# A nanobody against a bacterial killer suppression protein

The starting design is a 112-residue nanobody that meets its target, a bacterial killer suppression protein, mainly through CDR2. Every structure and binding effect described here is predicted by computation, not measured.

Target sequence: MDIVFKSRKLEKLFLEEKALVRKWGPEQAEKIKLRLTQLIAAENLETLRTLPQMRAHELSGNRAGEISLDIKHPYRLLVKPDYENPPRKDDGGLDWRKITKIKILGVVDTHG

Starting design: EVQLVESGGGLVQAGGSLRLSCVASGITISNDVMAWYRQPPGNERDWVATIWKGLTFYADSVKGRFTVSRDNAKNTLYLQMNSLEPEDTATYYCWDKNNKIWGQGTLVTVSS

Here is the predicted structure of the unmutated complex.
Amino acid sequence: MDIVFKSRKLEKLFLEEKALVRKWGPEQAEKIKLRLTQLIAAENLETLRTLPQMRAHELSGNRAGEISLDIKHPYRLLVKPDYENPPRKDDGGLDWRKITKIKILGVVDTHG
Amino acid sequence: EVQLVESGGGLVQAGGSLRLSCVASGITISNDVMAWYRQPPGNERDWVATIWKGLTFYADSVKGRFTVSRDNAKNTLYLQMNSLEPEDTATYYCWDKNNKIWGQGTLVTVSS
Repeated sequence: MDIVFKSRKLEKLFLEEKALVRKWGPEQAEKIKLRLTQLIAAENLETLRTLPQMRAHELSGNRAGEISLDIKHPYRLLVKPDYENPPRKDDGGLDWRKITKIKILGVVDTHG
Repeated sequence: EVQLVESGGGLVQAGGSLRLSCVASGITISNDVMAWYRQPPGNERDWVATIWKGLTFYADSVKGRFTVSRDNAKNTLYLQMNSLEPEDTATYYCWDKNNKIWGQGTLVTVSS
């Protein structure tokens, strides 16, 4: 898929190995890198369902329209469709087969 | 007139080293997601390595033995292959994700 970042600061953090390791340590950095390569290689969001370790799922409430991807516990990688009006199914959910562009929002601790 | 041209393939003995090059013309690759793939004889094309700005990614089978790099001044992608094994025998392809173009490939044969 085509990948962009929420900001240039986030992009520099993610795309510089030393910065990534310094921020989250080597084990978390490796998980984040694994998720980035999986996102690059995937044709669309639906491809992520074939990767059970990712546990890709849509968030609700204040984070509606965002998608959570597992990295090293307790952190998650957050992304969203990079569209003004993302493709949706008839039931109103995101149409993952039609989503080929995503924005990286950051790393968050969803448990705290 | 956009082209990726691989070179540096050949016959090498197990434990040896080889450096592949991929020269781009008609485009600038410095900001692109660039990758190496390989196709073993009679098998599907497998991902090997990816470079995105200052971040590099490797398949588990080549991690620690192969290094992907880029020379922006020469508009060239490299794959340094060390500690080669017979299982590394394949045609190696350069891929530019942003422009969606493949090179023609260069054959690497690793003998015992």

Residues are numbered sequentially along each chain, without an antibody numbering scheme. Binder residues 52 to 57 lie across target strand residues Ile3 and Phe5 and helical residues including Glu11, Leu15, Lys33, Leu36, Thr37 and Ile40. Val33 of CDR1 also touches the target's Ile40, while Lys97 of CDR3 reaches its N-terminus. Each mutant is made from, and compared with, the best design so far, called the working design.

## 1. Phe57 to Tyr

The binder's Phe57 rests against target Lys33, Leu36 and Thr37. Once Tyr is introduced, the predicted interaction weakens sharply. No reliable pose emerges, but the added hydroxyl may be hard to accommodate against this helix.

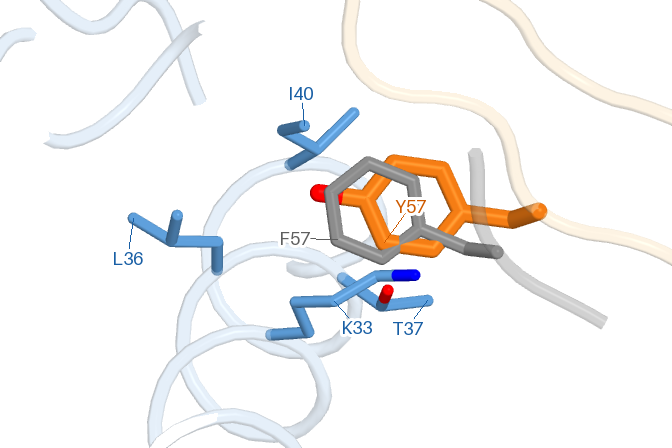
Phe57 to Tyr beside target Lys33, Leu36, Thr37 and Ile40, with the old side chain gray, the new one orange and target residues blue. Each close-up shows one of several predicted models, with close polar atoms joined by dashes; the text follows the consensus of the predictions, so the two can differ.

## 2. Trp52 to Ile

The binder's Trp52 covers a hydrophobic patch formed by target Ile3, Phe5, Leu15 and Ile40. The computed effect of Ile is strongly unfavorable, and the binder's placement becomes uncertain. A small branched side chain probably cannot span the patch.

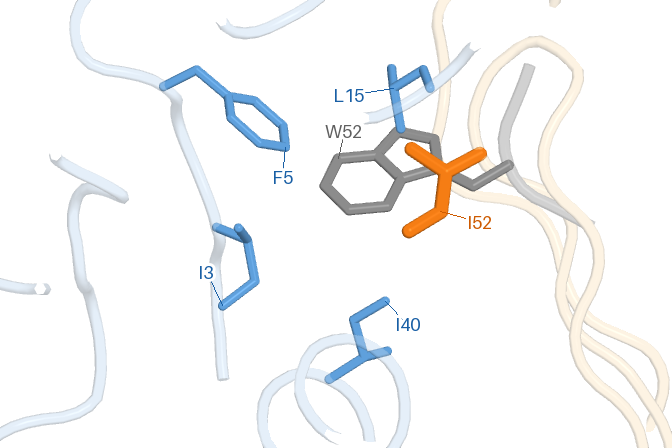
Trp52 to Ile, with target Ile3, Phe5, Leu15 and Ile40.

## 3. Trp52 to Tyr

Tyr keeps an aromatic ring at the same position. This mutant falls far below the working design in predicted binding and has no dependable pose. Aromatic character alone seems insufficient, perhaps because one ring covers less surface than two.

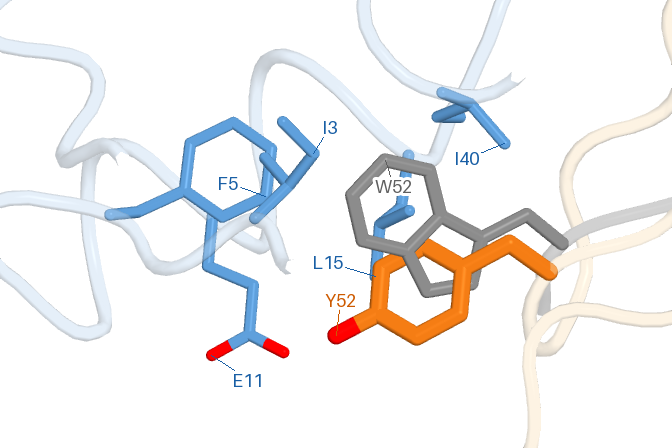
Trp52 to Tyr, with target Ile3, Phe5, Glu11, Leu15 and Ile40.

## 4. Phe57 to Leu

Leu replaces the ring that lies against target Lys33, Leu36 and Thr37. The mutation weakens modelled binding, though less than Tyr does, and leaves the pose unsettled. Leu is nonpolar, but its short, forked shape may fit the helix poorly.

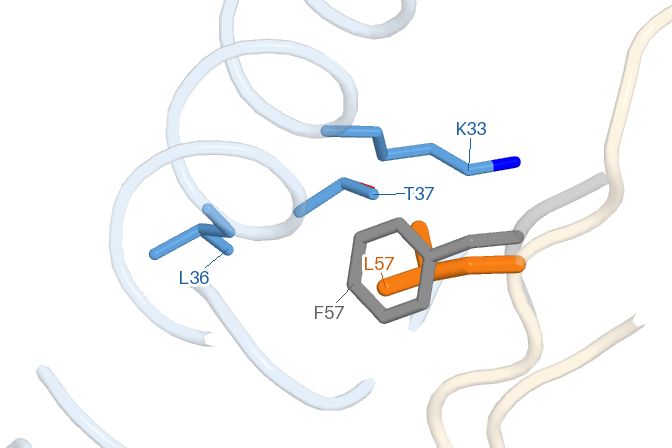
Trp52's neighbor in CDR2, Phe57, changed to Leu, with target Lys33, Leu36 and Thr37.

## 5. Trp52 to Met

Met offers a flexible chain to the patch under the binder's Trp52. Here, predicted binding gets much worse, with no trustworthy pose. Flexibility apparently cannot replace the broad, rigid indole.

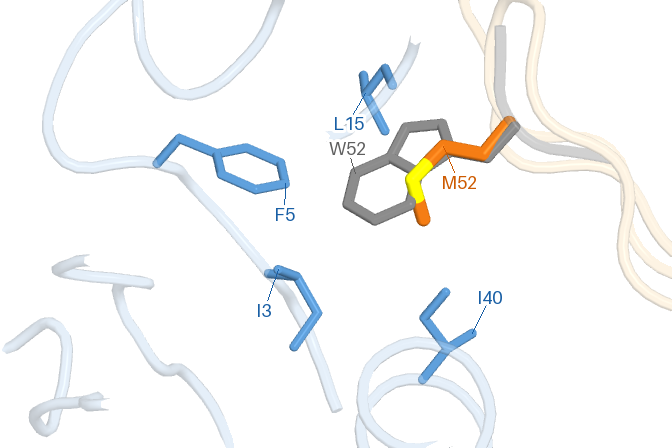
Trp52 to Met, with target Ile3, Phe5, Leu15 and Ile40.

## 6. Val33 to Tyr

The binder's Val33 touches only target Ile40. Putting Tyr there greatly weakens the computed interaction, and the complex cannot be placed with confidence. The ring may crowd a site that binder Trp52 and Lys97 also approach.

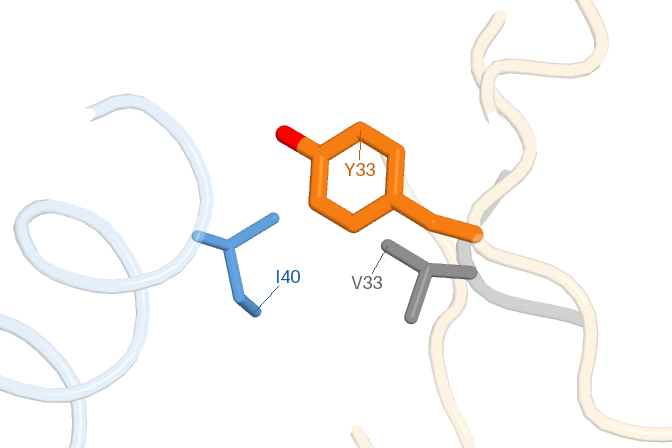
Val33 to Tyr, with target Ile40.

## 7. Leu55 to Arg

The binder's Leu55 nestles against target Leu15, Glu17 and Lys33. With Arg in its place, the predicted interaction is much weaker and no clear pose remains. Although Arg could in principle pair with Glu17, partly burying a charge near Leu15 and Lys33 is probably costly.

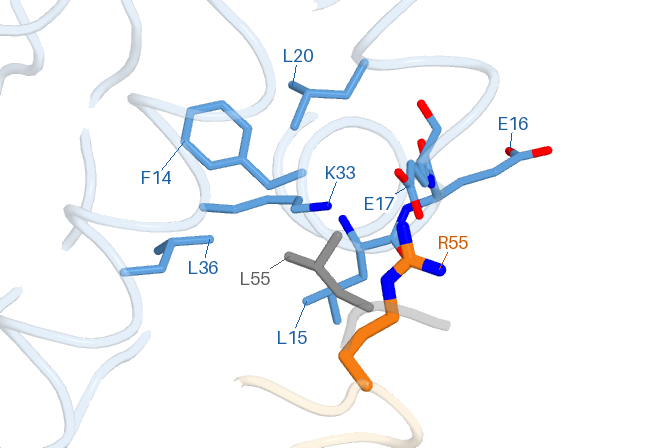
Leu55 to Arg, with target Phe14, Leu15, Glu16, Glu17, Leu20, Lys33 and Leu36.

## 8. Trp52 to Leu

Leu presents another aliphatic shape to target Ile3, Phe5, Leu15 and Ile40. Its predicted effect is highly unfavorable, again without a reliable pose. Like Ile and Met, it probably leaves too much of the patch uncovered.

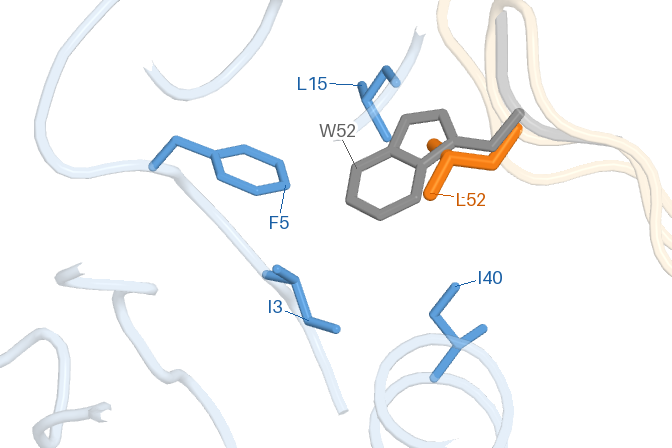
Trp52 to Leu, with target Ile3, Phe5, Leu15 and Ile40.

## 9. Leu55 to Phe

Phe enlarges the side chain that meets target Leu15, Glu17 and Lys33. The mutant underperforms the working design in predicted binding.

The ring keeps target Leu15 and trades the other contacts for Phe5, Phe14 and Leu36, while binder Phe57 gains target Ile40. However, binder Trp52 and Lys53 lose contact with Leu15, and Gly54 loses its backbone hydrogen bond to it. The ring seems to win its contacts by displacing the rest of the loop.

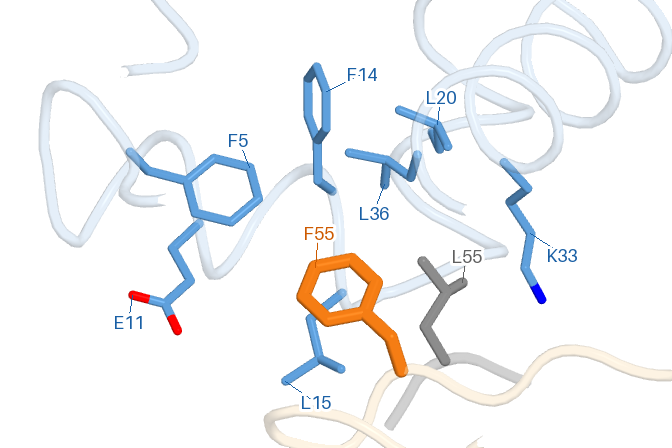
Leu55 to Phe, with target Phe5, Glu11, Phe14, Leu15, Leu20, Lys33 and Leu36.

## 10. Lys97 to His

The binder's Lys97 hydrogen bonds to the backbone of target Met1, forms a salt bridge with Asp2 and touches Ile40. Changing it to His strengthens modelled binding, and this mutant becomes the working design.

His97 gives up the salt bridge, keeps the other contacts and adds a hydrogen bond to the Ile40 backbone. A compact ring with two polar nitrogens may suit these backbone groups better than a mobile Lys does.

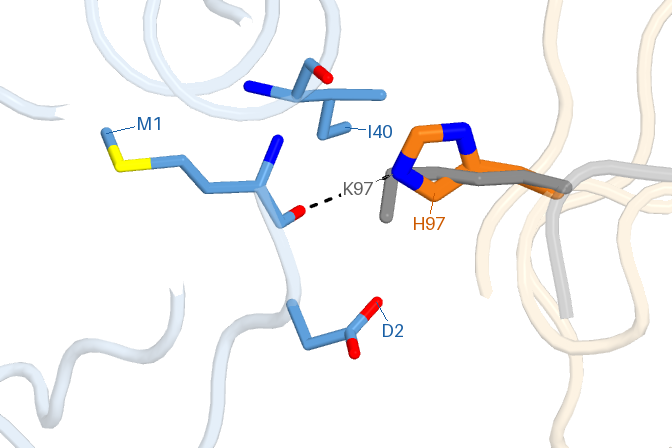
Lys97 to His, with target Met1, Asp2 and Ile40.

## 11. Thr28 to Ile

The binder's Thr28, in CDR1, has no lasting contact with the target. With Ile, predicted binding stays about where it was. The new side chain makes no lasting contact either, which probably explains the result, and the working design keeps Thr28.

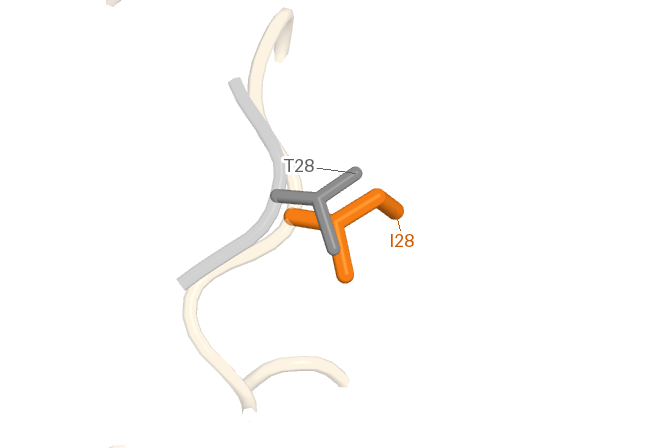
Thr28 to Ile, with no target residue close enough to show.

## 12. Leu55 to Ile

In the working design, Leu55 touches target Leu15, Glu17 and Lys33 and shares a backbone hydrogen bond with Leu15. Its isomer Ile greatly weakens the computed interaction and yields no convincing pose. Since size is unchanged, shape is the likely cause: branching next to the backbone may strain the loop or hinder packing.

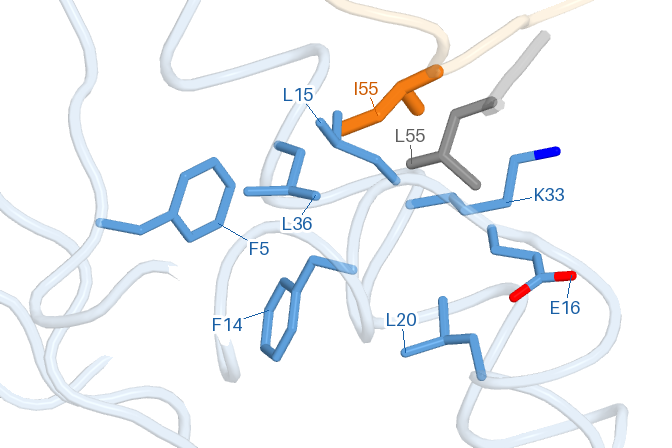
Leu55 to Ile, with target Phe5, Phe14, Leu15, Glu16, Leu20, Lys33 and Leu36.

## 13. Thr56 to Ala

The binder's Thr56 hydrogen bonds through its backbone to target Lys33. Once Ala is introduced, the predicted interaction weakens markedly. Ala56 only grazes Lys33. Because Ala has the same backbone groups, the contacts do not fully explain the loss; the Thr side chain may help shape the loop.

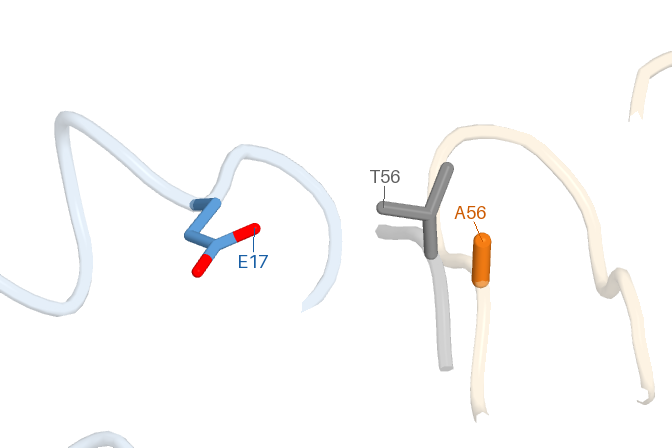
Thr56 to Ala, with target Glu17.

## 14. Val33 to Ile

Ile adds one carbon to the binder side chain facing target Ile40. The predicted effect is favorable, and the working design now carries Ile33 and His97. Ile33 keeps the Ile40 contact, and binder framework residue Trp47 now reaches target Thr37. A modest extension may fill space that is too tight for Tyr.

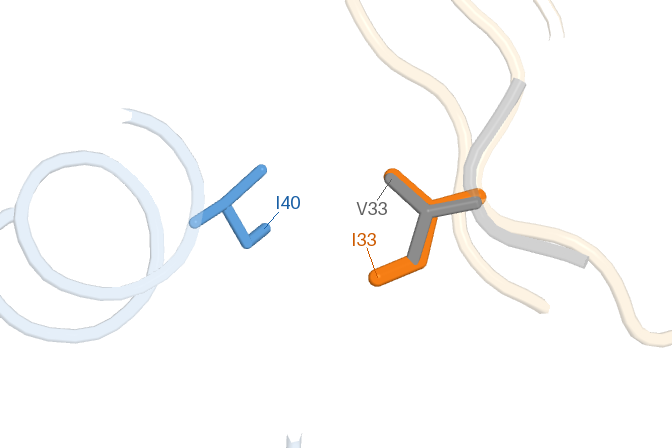
Val33 to Ile, with target Ile40.

## 15. Phe57 to Met

The binder's Phe57 now touches target Lys33 and Leu36. The Met mutant outperforms the working design in computed binding and takes its place.

Met57 lies against target Lys33 and Thr37, a swap that does not itself explain the gain. An unbranched, flexible chain may follow the helix better than Phe, Tyr or Leu, although the latter two were tested before positions 33 and 97 changed.

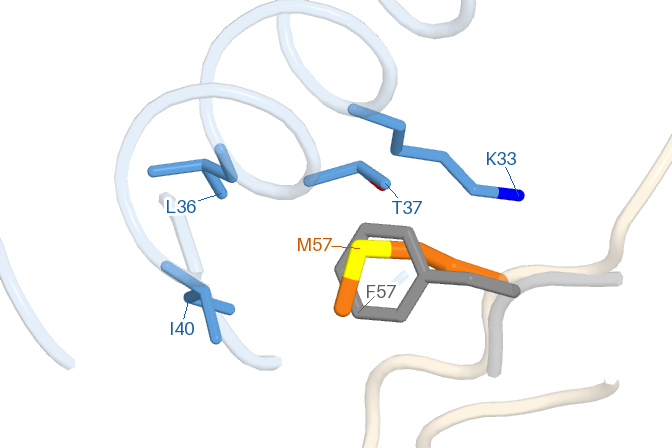
Phe57 to Met, with target Lys33, Leu36, Thr37 and Ile40.

## 16. Leu55 to Ala

Ala trims the binder side chain resting on target Leu15, Glu17 and Lys33. The mutation severely weakens predicted binding.

Ala55 retains its packing and backbone hydrogen bond with Leu15 but no longer reaches the other two residues. Binder Gly54 also loses a backbone hydrogen bond to target Glu17. Leu probably both fills this site and positions the loop.

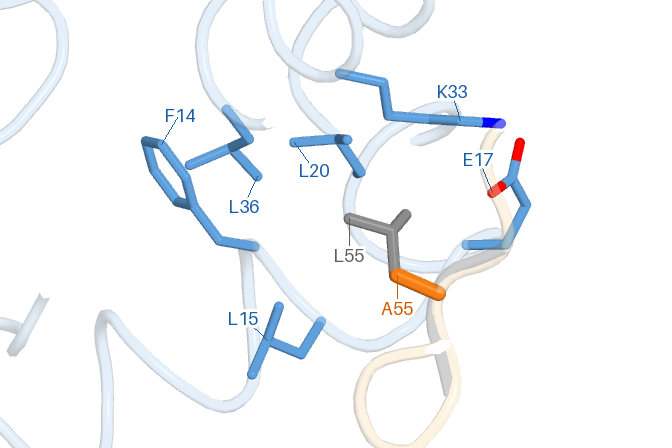
Leu55 to Ala, with target Phe14, Leu15, Glu17, Leu20, Lys33 and Leu36.

## 17. Trp52 to Thr

The binder's Trp52 still covers target Ile3, Phe5, Leu15 and Ile40. With Thr, modelled binding gets far worse and no credible pose is found. Small and partly polar, Thr probably leaves most of the patch bare.

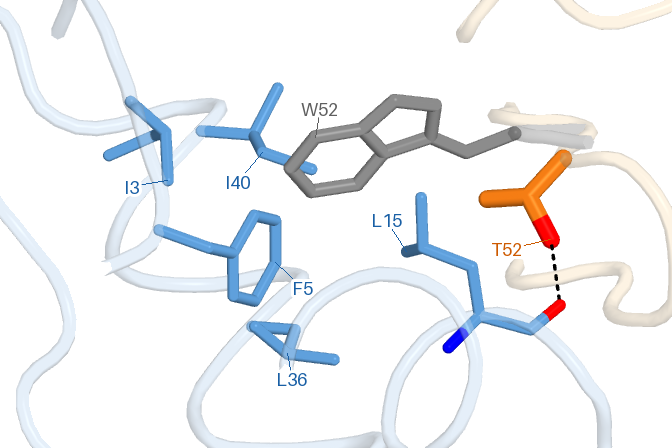
Trp52 to Thr, with target Ile3, Phe5, Leu15, Leu36 and Ile40.

## What the target asks of a binder

The best design carries Val33 to Ile, Phe57 to Met and Lys97 to His. It is predicted to bind far better than the starting design, with a confidently modelled interface.

Final design: EVQLVESGGGLVQAGGSLRLSCVASGITISNDIMAWYRQPPGNERDWVATIWKGLTMYADSVKGRFTVSRDNAKNTLYLQMNSLEPEDTATYYCWDHNNKIWGQGTLVTVSS

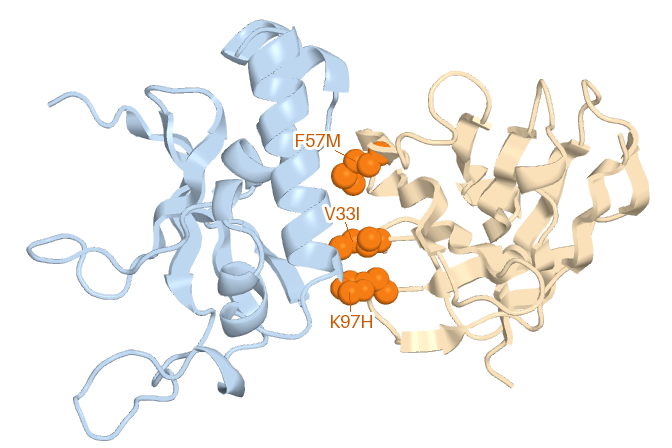
The final complex, with the target pale blue, the binder pale orange and the mutated side chains as orange spheres.

The predictions favor a CDR2 loop anchored by Trp52 on the target's hydrophobic patch of Ile3, Phe5, Leu15 and Ile40, and by Leu55 against target Leu15, Glu17 and Lys33. Binder Gly54 and Leu55 hydrogen bond to the target backbone, and Thr56 holds target Lys33. Around this core, the predictions prefer flexible, nonpolar Met at binder position 57, medium-sized aliphatic Ile at 33, and hydrogen-bonding His at 97, near the target's N-terminus.

In the final model, binder Lys53 pairs with target Glu11 despite lying near the like-charged Arg8, and binder Lys100 pairs with target Asp2. Neither lysine was varied, so their importance is untested.

The predictions argue against anything smaller than Trp at binder position 52, and against charge, added bulk, truncation or branching next to the backbone at 55. They also disfavor Ala at 56, Tyr at 33, and Tyr or Leu at 57. Hydrophobicity alone appears insufficient on this target, where each side chain must also have the size and shape of its site.